Target, the Bacteriophage SP-beta YorD domain-containing protein from Enterococcus: MEIWVSVDKNGFLDGYSLNEQPDQIKVEVEKIPADFTNWKLEGSKLVHDPENAPIVEGGLTETELLREENEKLKKELEVTKEDLANTQLGLAEVYEIVLGGEI
Starting binder, a 94-residue helical minibinder: SNISYISQRALQEASEEIIDLLLDNKEYIIKELGLSDKQIEKAIETLKKIAMGQAATEKEMEELEYVLEITKGLAGYLIYHFEVVLSFVRNFLQ

Computed backbone of the complex, before any changes:
Amino acid sequence: MEIWVSVDKNGFLDGYSLNEQPDQIKVEVEKIPADFTNWKLEGSKLVHDPENAPIVEGGLTETELLREENEKLKKELEVTKEDLANTQLGLAEVYEIVLGGEI
Amino acid sequence: SNISYISQRALQEASEEIIDLLLDNKEYIIKELGLSDKQIEKAIETLKKIAMGQAATEKEMEELEYVLEITKGLAGYLIYHFEVVLSFVRNFLQ
């Protein structure tokens, strides 16, 4: 299939069109790569070069950050509950040893 | 497909907005639109790959297209974002 690509200053793809566009370069591809920013234009051909490609920063969305924080807090709560339970059992054992099971 | 030009920046922005929509409406989508939790989570994983310019398989893209078609009516303010991602996915699958 034929597509028209735009490139950054280093020749890596930053966009494409299915129709001829001014200032875009025609290339022939079997399939549009999902990782097209990892491909650079050399002559009239695309070359896969992910190690030199620009970094596309994918951050966590606000909703994802909140979900991660909630999961961390749930885990901390479970650990704290477990520690509290173990402390309560330890105190009961000391009470039995020292006080002979008095309330 | 009405989108003539697709950029990585537009894909990243659209994918991230759709991820937030899916996460914010997950219970509604499962209950009222009939998607499973696993279908939604897989769609989010594929959207993250698209947003980060990473490779995805045909199966991942087909499954994403299905979820996007079902959910695209949830938020009229995201109609353009859905069009960008759906155009990319359909171009990949052809």

All structures and outcomes in this document are computed, not measured in the laboratory.

The site on the target is a mixed surface. Strand residues Met1, Ser6, Asp14, Gly15, Tyr16 and Ser17 lie along one part of it, and a loop running from Lys31 through Ile32, Pro33 and Ala34 to Asp35 leads into a short helix carrying Phe36 and Thr37. A second loop, Val56 to Thr61, leads into another helix that presents Thr63, Glu64 and Arg67. The site therefore offers greasy and aromatic surface around Tyr16, Ala34 and Phe36, and separate charges at Lys31, Asp35, Glu64 and Arg67.

The starting binder meets it with an N-terminal loop (Ser4, Tyr5, Ile6) against the strands, a long first helix (Gln8 to Asp24) crossing from Phe36 to Arg67, Lys48 and Met52 on the second helix, Glu58 at the start of the third, and Phe88, Asn91 and Phe92 on the fourth. This starting design is the first baseline.

Round 1 makes S4E in the N-terminal loop and L23Q near the end of the first helix. The pair is predicted to rank about level with the baseline, which stays as it is. The backbone at binder position 4 hydrogen-bonds to the target's Ser17 before and after, and the new Glu4 adds a hydrogen bond to Gln21. Leu23 lies against Thr63, Glu64 and Arg67, whereas Gln23 keeps only a hydrogen bond to Arg67. Contacts from the binder's Glu16 and Asp20 to Thr61 also disappear. A polar gain at one end may be offsetting lost contact at the other.

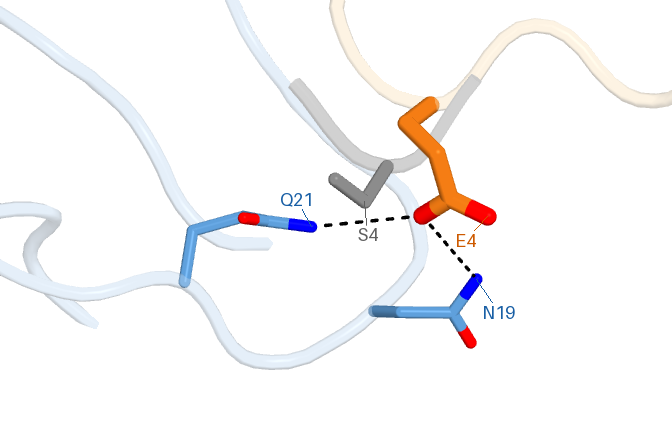
Close-up of S4E with the old side chain in gray, the new one in orange and the target's Asn19 and Gln21 in blue. Here and below, any dashes link polar atoms that lie close in one sampled model; only those that persist from model to model count as bonds in the text.

Round 2 pairs Q54L, in the loop after the second helix, with E58A, at the start of the third. The double mutant is predicted to weaken binding, and the baseline is kept. Gln54 only grazes the target's Ala34 and Asp35, so it has little to lose. Glu58 forms a salt bridge with Lys31, and alanine has no charge with which to replace it. That loss is a plausible reason for the drop, but the model doesn't settle on a placement for this variant, and the two mutations are not separated.

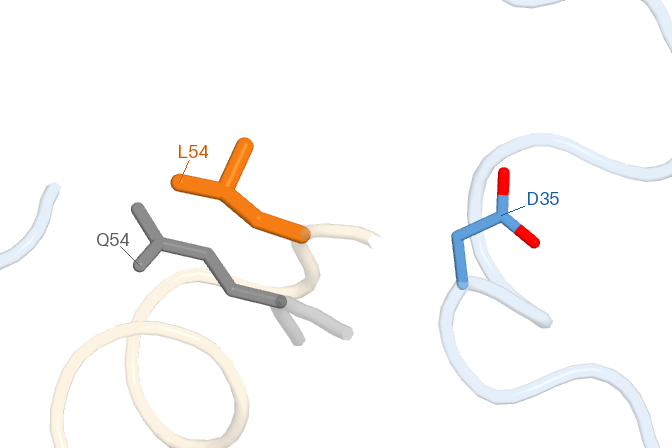
Close-up of Q54L beside the target's Asp35.

Round 3 brings Y5M in the N-terminal loop and Q12R on the first helix. This version comes out behind in the prediction and is not carried forward. In the baseline, Tyr5 hydrogen-bonds to Ser6 and rests against Gly15, Tyr16 and Gln24, while the side chain of Gln12 hydrogen-bonds to the backbone of Glu57. Methionine is greasy, but it has neither an aromatic ring nor a hydroxyl, so it probably can't do both of tyrosine's jobs. There is no reliable pose to show what either new side chain does, and the share owed to Q12R is unknown.

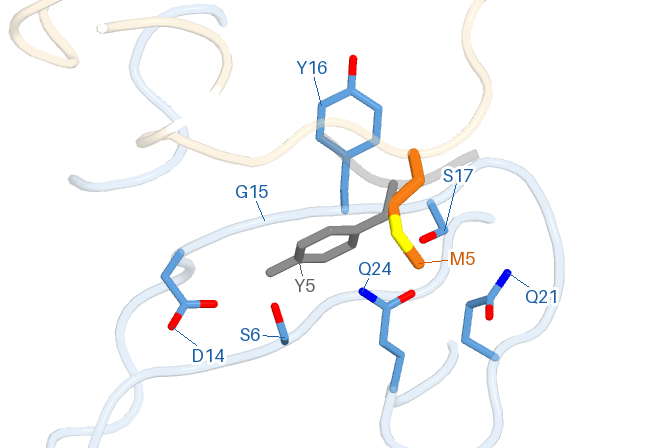
Close-up of Y5M, with the target's Ser6, Asp14, Gly15, Tyr16, Ser17, Gln21 and Gln24 drawn.

Round 4 combines Q54N with F88D on the fourth helix. By the model, the result is far less likely to bind, so the baseline remains unchanged. Phe88 sits among the target's Tyr16, Ala34 and Phe36, a largely nonpolar patch. Aspartate puts a negative charge where an aromatic ring was, which is likely to be costly there. Q54N is a small change at a residue with only marginal contact, though it isn't tested by itself, and the variant's own pose is not dependable.

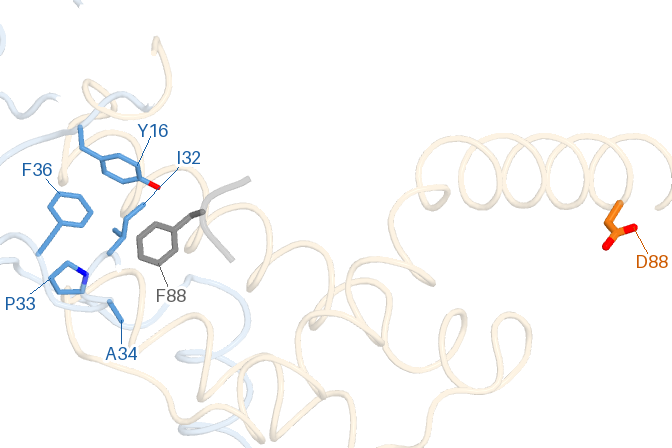
Close-up of F88D, with the variant laid onto the earlier design's pose, near the target's Tyr16, Ile32, Pro33, Ala34 and Phe36.

Round 5 introduces K48R on the second helix and A55E in the loop that follows it. Together they are expected to make a stronger binder, and both enter the baseline. The salt bridge to the target's Glu64 is there with lysine and with arginine alike. Ala55 touches Asp35, and so does Glu55, which now brings a second negative charge close to that acid. Like charges should not help in themselves, so the listed contacts don't explain the gain, nor do they say which mutation provides it.

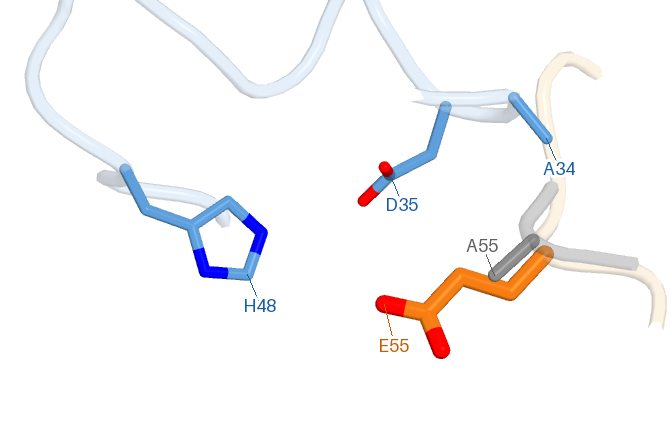
Close-up of A55E, with the target's Ala34, Asp35 and His48 drawn.

Round 6 changes the N-terminal loop with S4I and the first helix with L11I. This design ranks higher than the baseline in the prediction and replaces it, so Ile4 and Ile11 are carried forward. The backbone hydrogen bond from position 4 to Ser17 survives, and the larger isoleucine side chain also reaches Gln21, which serine did not. At position 11, leucine and isoleucine both lie against Phe36. The extra contact at position 4 is the visible difference and may contribute, but L11I can't be ruled out as a source of the improvement.

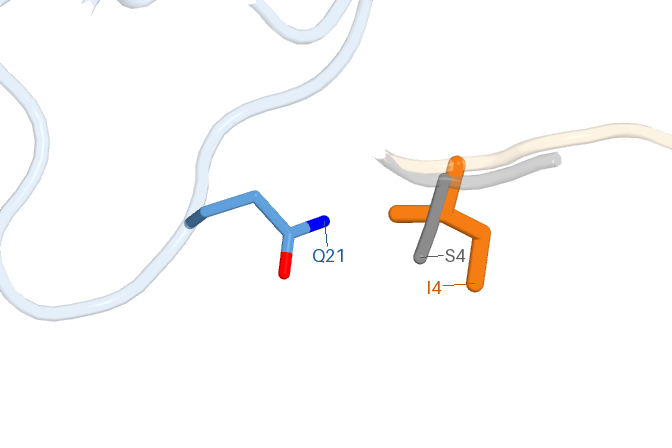
Close-up of S4I beside the target's Gln21.

Round 7 tries Y5F together with I19V on the first helix. The prediction puts the pair behind the baseline, and neither mutation is kept. Phe5 holds on to the contacts with Gly15, Tyr16 and Gln24 and also touches Ser6, but it has no hydroxyl and the hydrogen bond to Ser6 is gone. Val19, a smaller side chain than isoleucine, loses its steady contact with Glu64, and the binder's Glu16 and Asp20 let go of Thr61. Either the missing hydroxyl or the thinner helix contact could account for the result.

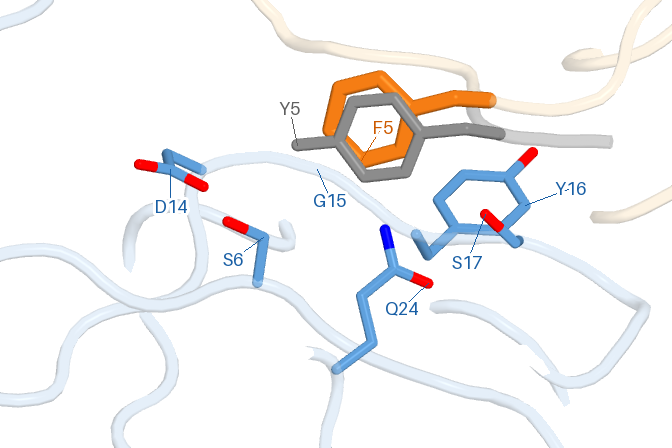
Close-up of Y5F, with the target's Ser6, Asp14, Gly15, Tyr16, Ser17 and Gln24 drawn.

Round 8 makes I4N and Q54K. The predicted outcome is essentially a tie, and the baseline stays, with Ile4 and Gln54 in place. Asn4 gives up the backbone hydrogen bond to Ser17 and the contact with Gln21, and gains a hydrogen bond to Asn19. Lys54, like Gln54, has only slight contact with Ala34 and Asp35. One polar contact seems to stand in for the lost ones, which suggests that the edge of the site near position 4 is fairly forgiving.

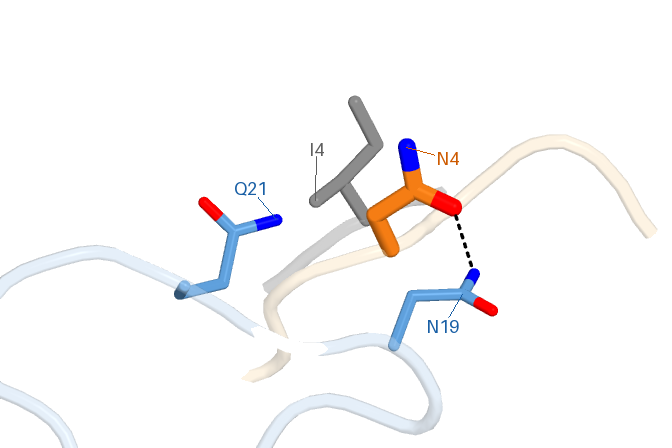
Close-up of I4N, with the target's Asn19 and Gln21 drawn.

Round 9 consists of E58D on the third helix and Q94M at the C-terminal end. The new design is more likely to bind, by the model, and becomes the baseline with both mutations. Asp58 keeps the salt bridge to Lys31 despite its shorter side chain. Gln94 has only a marginal contact with the target's Met1, while Met94 settles firmly against it. Matching one greasy side chain with another is a reasonable source of the gain, although the two mutations are not tested apart.

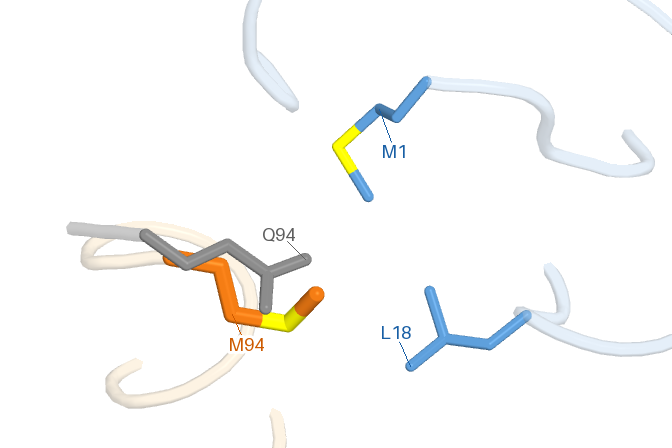
Close-up of Q94M beside the target's Met1 and Leu18.

Round 10 sets I44R on the second helix alongside L86M on the fourth. The variant ranks far lower in the prediction, and the baseline is retained. Arg44 forms a salt bridge with Glu64, where Ile44 had little contact, so on charge alone this looks favorable. Residue 86 has no steady contact with the target as leucine or as methionine. The binder's Asp20 now lies close to the like-charged Glu64, a possible penalty, but the contacts don't account for so large a fall.

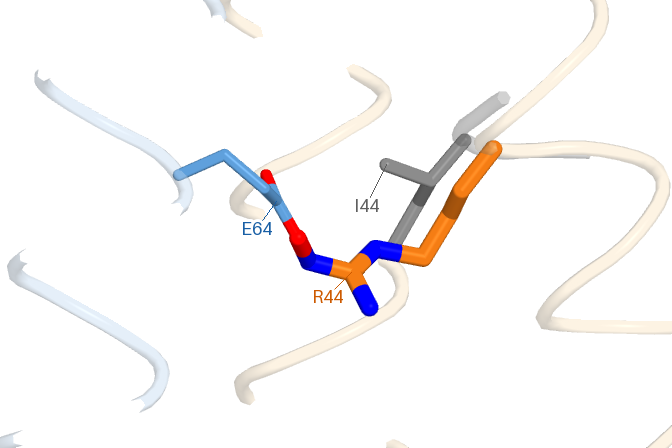
Close-up of I44R beside the target's Glu64.

Round 11 repeats I44R, this time with K72P on the third helix. Binding is predicted to be about as strong as the baseline's, and nothing is carried forward. Arg44 again forms the salt bridge with Glu64 and lies against it, but it also sits near Arg67, whose matching positive charge may cancel the benefit. Position 72 has no steady contact with the target in either form. Since Arg44 is present in both this round and the one before, it is unlikely to explain the earlier fall alone, and suspicion shifts toward L86M or the combination.

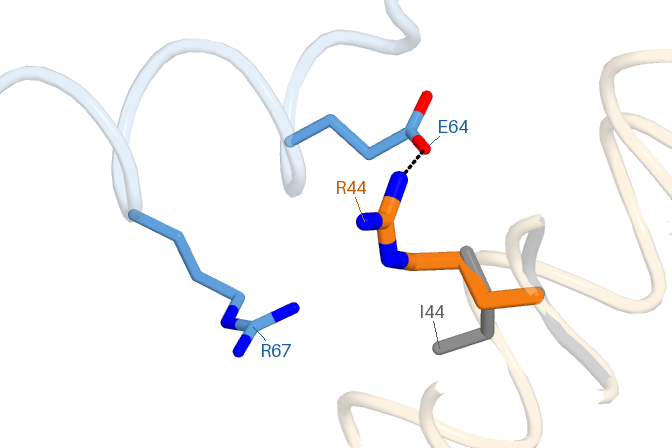
Close-up of I44R, with the target's Glu64 and Arg67 drawn.

Round 12 places Y5I in the N-terminal loop and M61W on the third helix. The double mutant is expected to be a much weaker binder, and the baseline holds. Isoleucine at position 5 offers bulk but no ring and no hydroxyl, so it is poorly equipped to replace tyrosine's contacts with Ser6, Gly15, Tyr16 and Gln24. Met61 only brushes Ala34, and tryptophan is far larger, so crowding is possible there too. Without a trustworthy pose, the two effects can't be told apart.

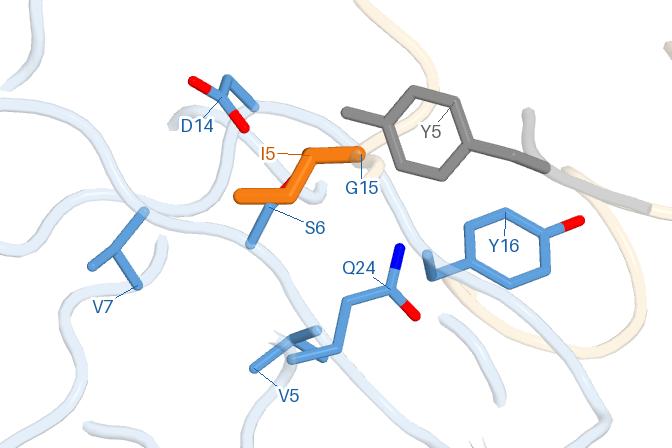
Close-up of Y5I, with the variant laid onto the earlier design's pose, near the target's Val5, Ser6, Val7, Asp14, Gly15, Tyr16 and Gln24.

Round 13 joins I6L in the N-terminal loop to D20H on the first helix. It falls far behind in the prediction, and neither change is adopted. Leu6 keeps both the backbone pairing with Tyr16 and the side-chain contact there. Asp20 hydrogen-bonds to Thr61, whereas His20 has no steady contact with the target. Ile19 and Leu23 on the same helix also lose contact with Glu64, and Leu23 with Thr63. Losing the compact acid at position 20 is the likelier problem, though I6L is not cleared.

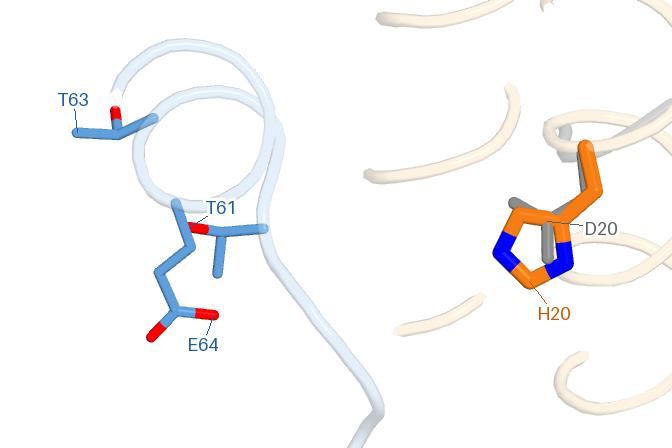
Close-up of D20H, with the target's Thr61, Thr63 and Glu64 drawn.

Round 14 makes I4Y and E55W, placing an aromatic residue in each of two loops. The pair is predicted to weaken binding, and the baseline keeps Ile4 and Glu55. Tyr4 retains the backbone hydrogen bond to Ser17 but not the contact with Gln21. Trp55 leaves Asp35 for Pro33 and Ala34, and the binder's Phe92 gains contact with Pro33. The added greasy contact does not bring a better ranking, and the contacts alone don't show why.

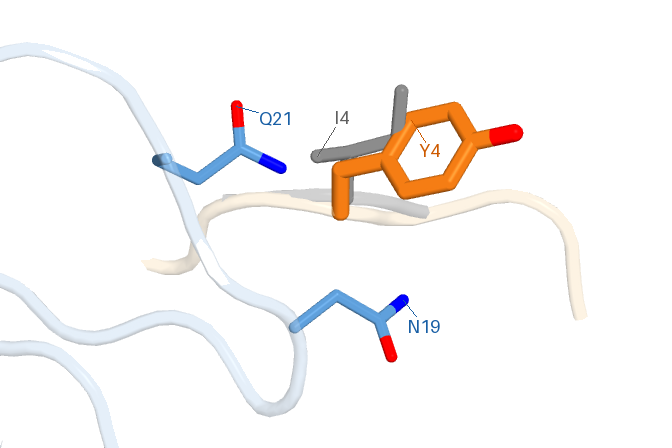
Close-up of I4Y, with the target's Asn19 and Gln21 drawn.

Round 15 puts R48Y on the second helix and A56G in the neighboring loop. The model ranks this version far lower, and the baseline is unchanged. Arg48 forms the salt bridge with Glu64 and lies against Leu60; tyrosine has no positive charge to answer that acid. Ala56 has only slight contact with Ala34, but glycine could loosen the loop. Losing the charge pair is a sensible partial reason, with no dependable pose to confirm it.

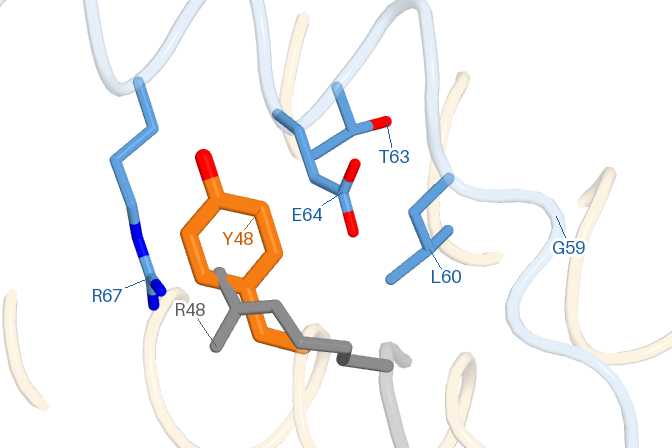
Close-up of R48Y, with the target's Gly59, Leu60, Thr63, Glu64 and Arg67 drawn.

Round 16 alters the first helix twice, with Q8M and I19L. This design comes out behind in the prediction, and neither mutation is taken up. Met8 keeps the backbone pairing with Asp14 and the contacts with Phe36 and Thr37 but loses Val56. Leu19 still touches Glu64 but no longer Thr61. Both new side chains are greasy, yet each touches slightly less of the target, which may be enough to explain the drop.

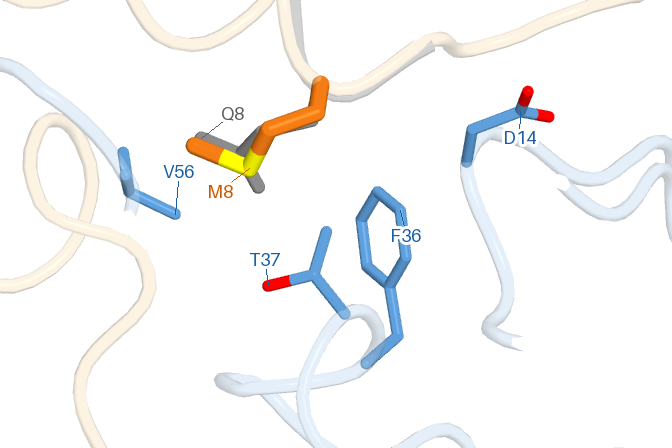
Close-up of Q8M, with the target's Asp14, Phe36, Thr37 and Val56 drawn.

The best design overall is therefore the baseline set in round 9, which carries S4I, L11I, K48R, A55E, E58D and Q94M. It is predicted to bind far more strongly than the starting design, with a confidently modeled interface.

Best binder: SNIIYISQRAIQEASEEIIDLLLDNKEYIIKELGLSDKQIEKAIETLRKIAMGQEATDKEMEELEYVLEITKGLAGYLIYHFEVVLSFVRNFLM

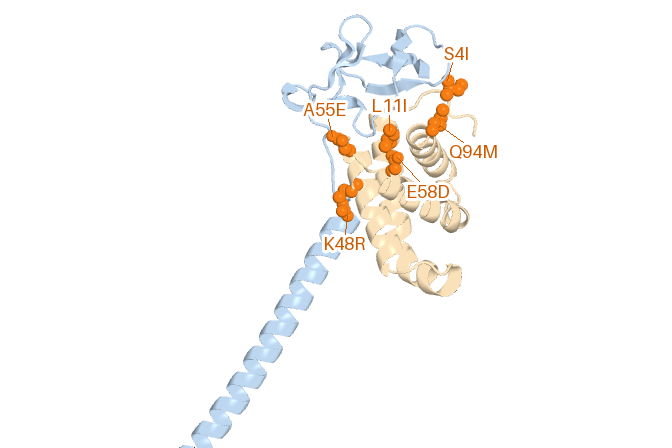
The whole final complex, with the target in pale blue, the binder in pale orange and the side chains that differ from the start as orange spheres.

What the predictions favor is a binder that matches this target patch by patch. At the strands, position 5 wants tyrosine, which rests against Gly15, Tyr16 and Gln24 and hydrogen-bonds to Ser6; methionine, phenylalanine and isoleucine all fall behind there, though always with a partner mutation. Position 4 is more tolerant: isoleucine arrives with a gain, glutamate and asparagine roughly break even, and tyrosine appears in a losing pair. Around Tyr16, Ala34 and Phe36, position 88 should probably stay aromatic and uncharged.

Along the first helix, isoleucine at 19 and aspartate at 20 are worth keeping, since the pairs that replace them rank lower. Charges should answer charges: a basic residue at 48 for Glu64 and an acid at 58 for Lys31, with aspartate or glutamate both able to form that bridge. An added charge is no guarantee, as Arg44 finds Glu64 without any predicted gain. At the C-terminal end, methionine at 94 suits Met1. Glutamate at 55 belongs to an improved design despite its closeness to Asp35, so it is better kept than explained.

The things to avoid are a negative charge in the aromatic patch, the loss of either salt bridge, and swaps on the first helix that give up contact with Thr61 or Glu64. Most mutations were tried only in pairs, so these are leanings to test one at a time, not settled rules.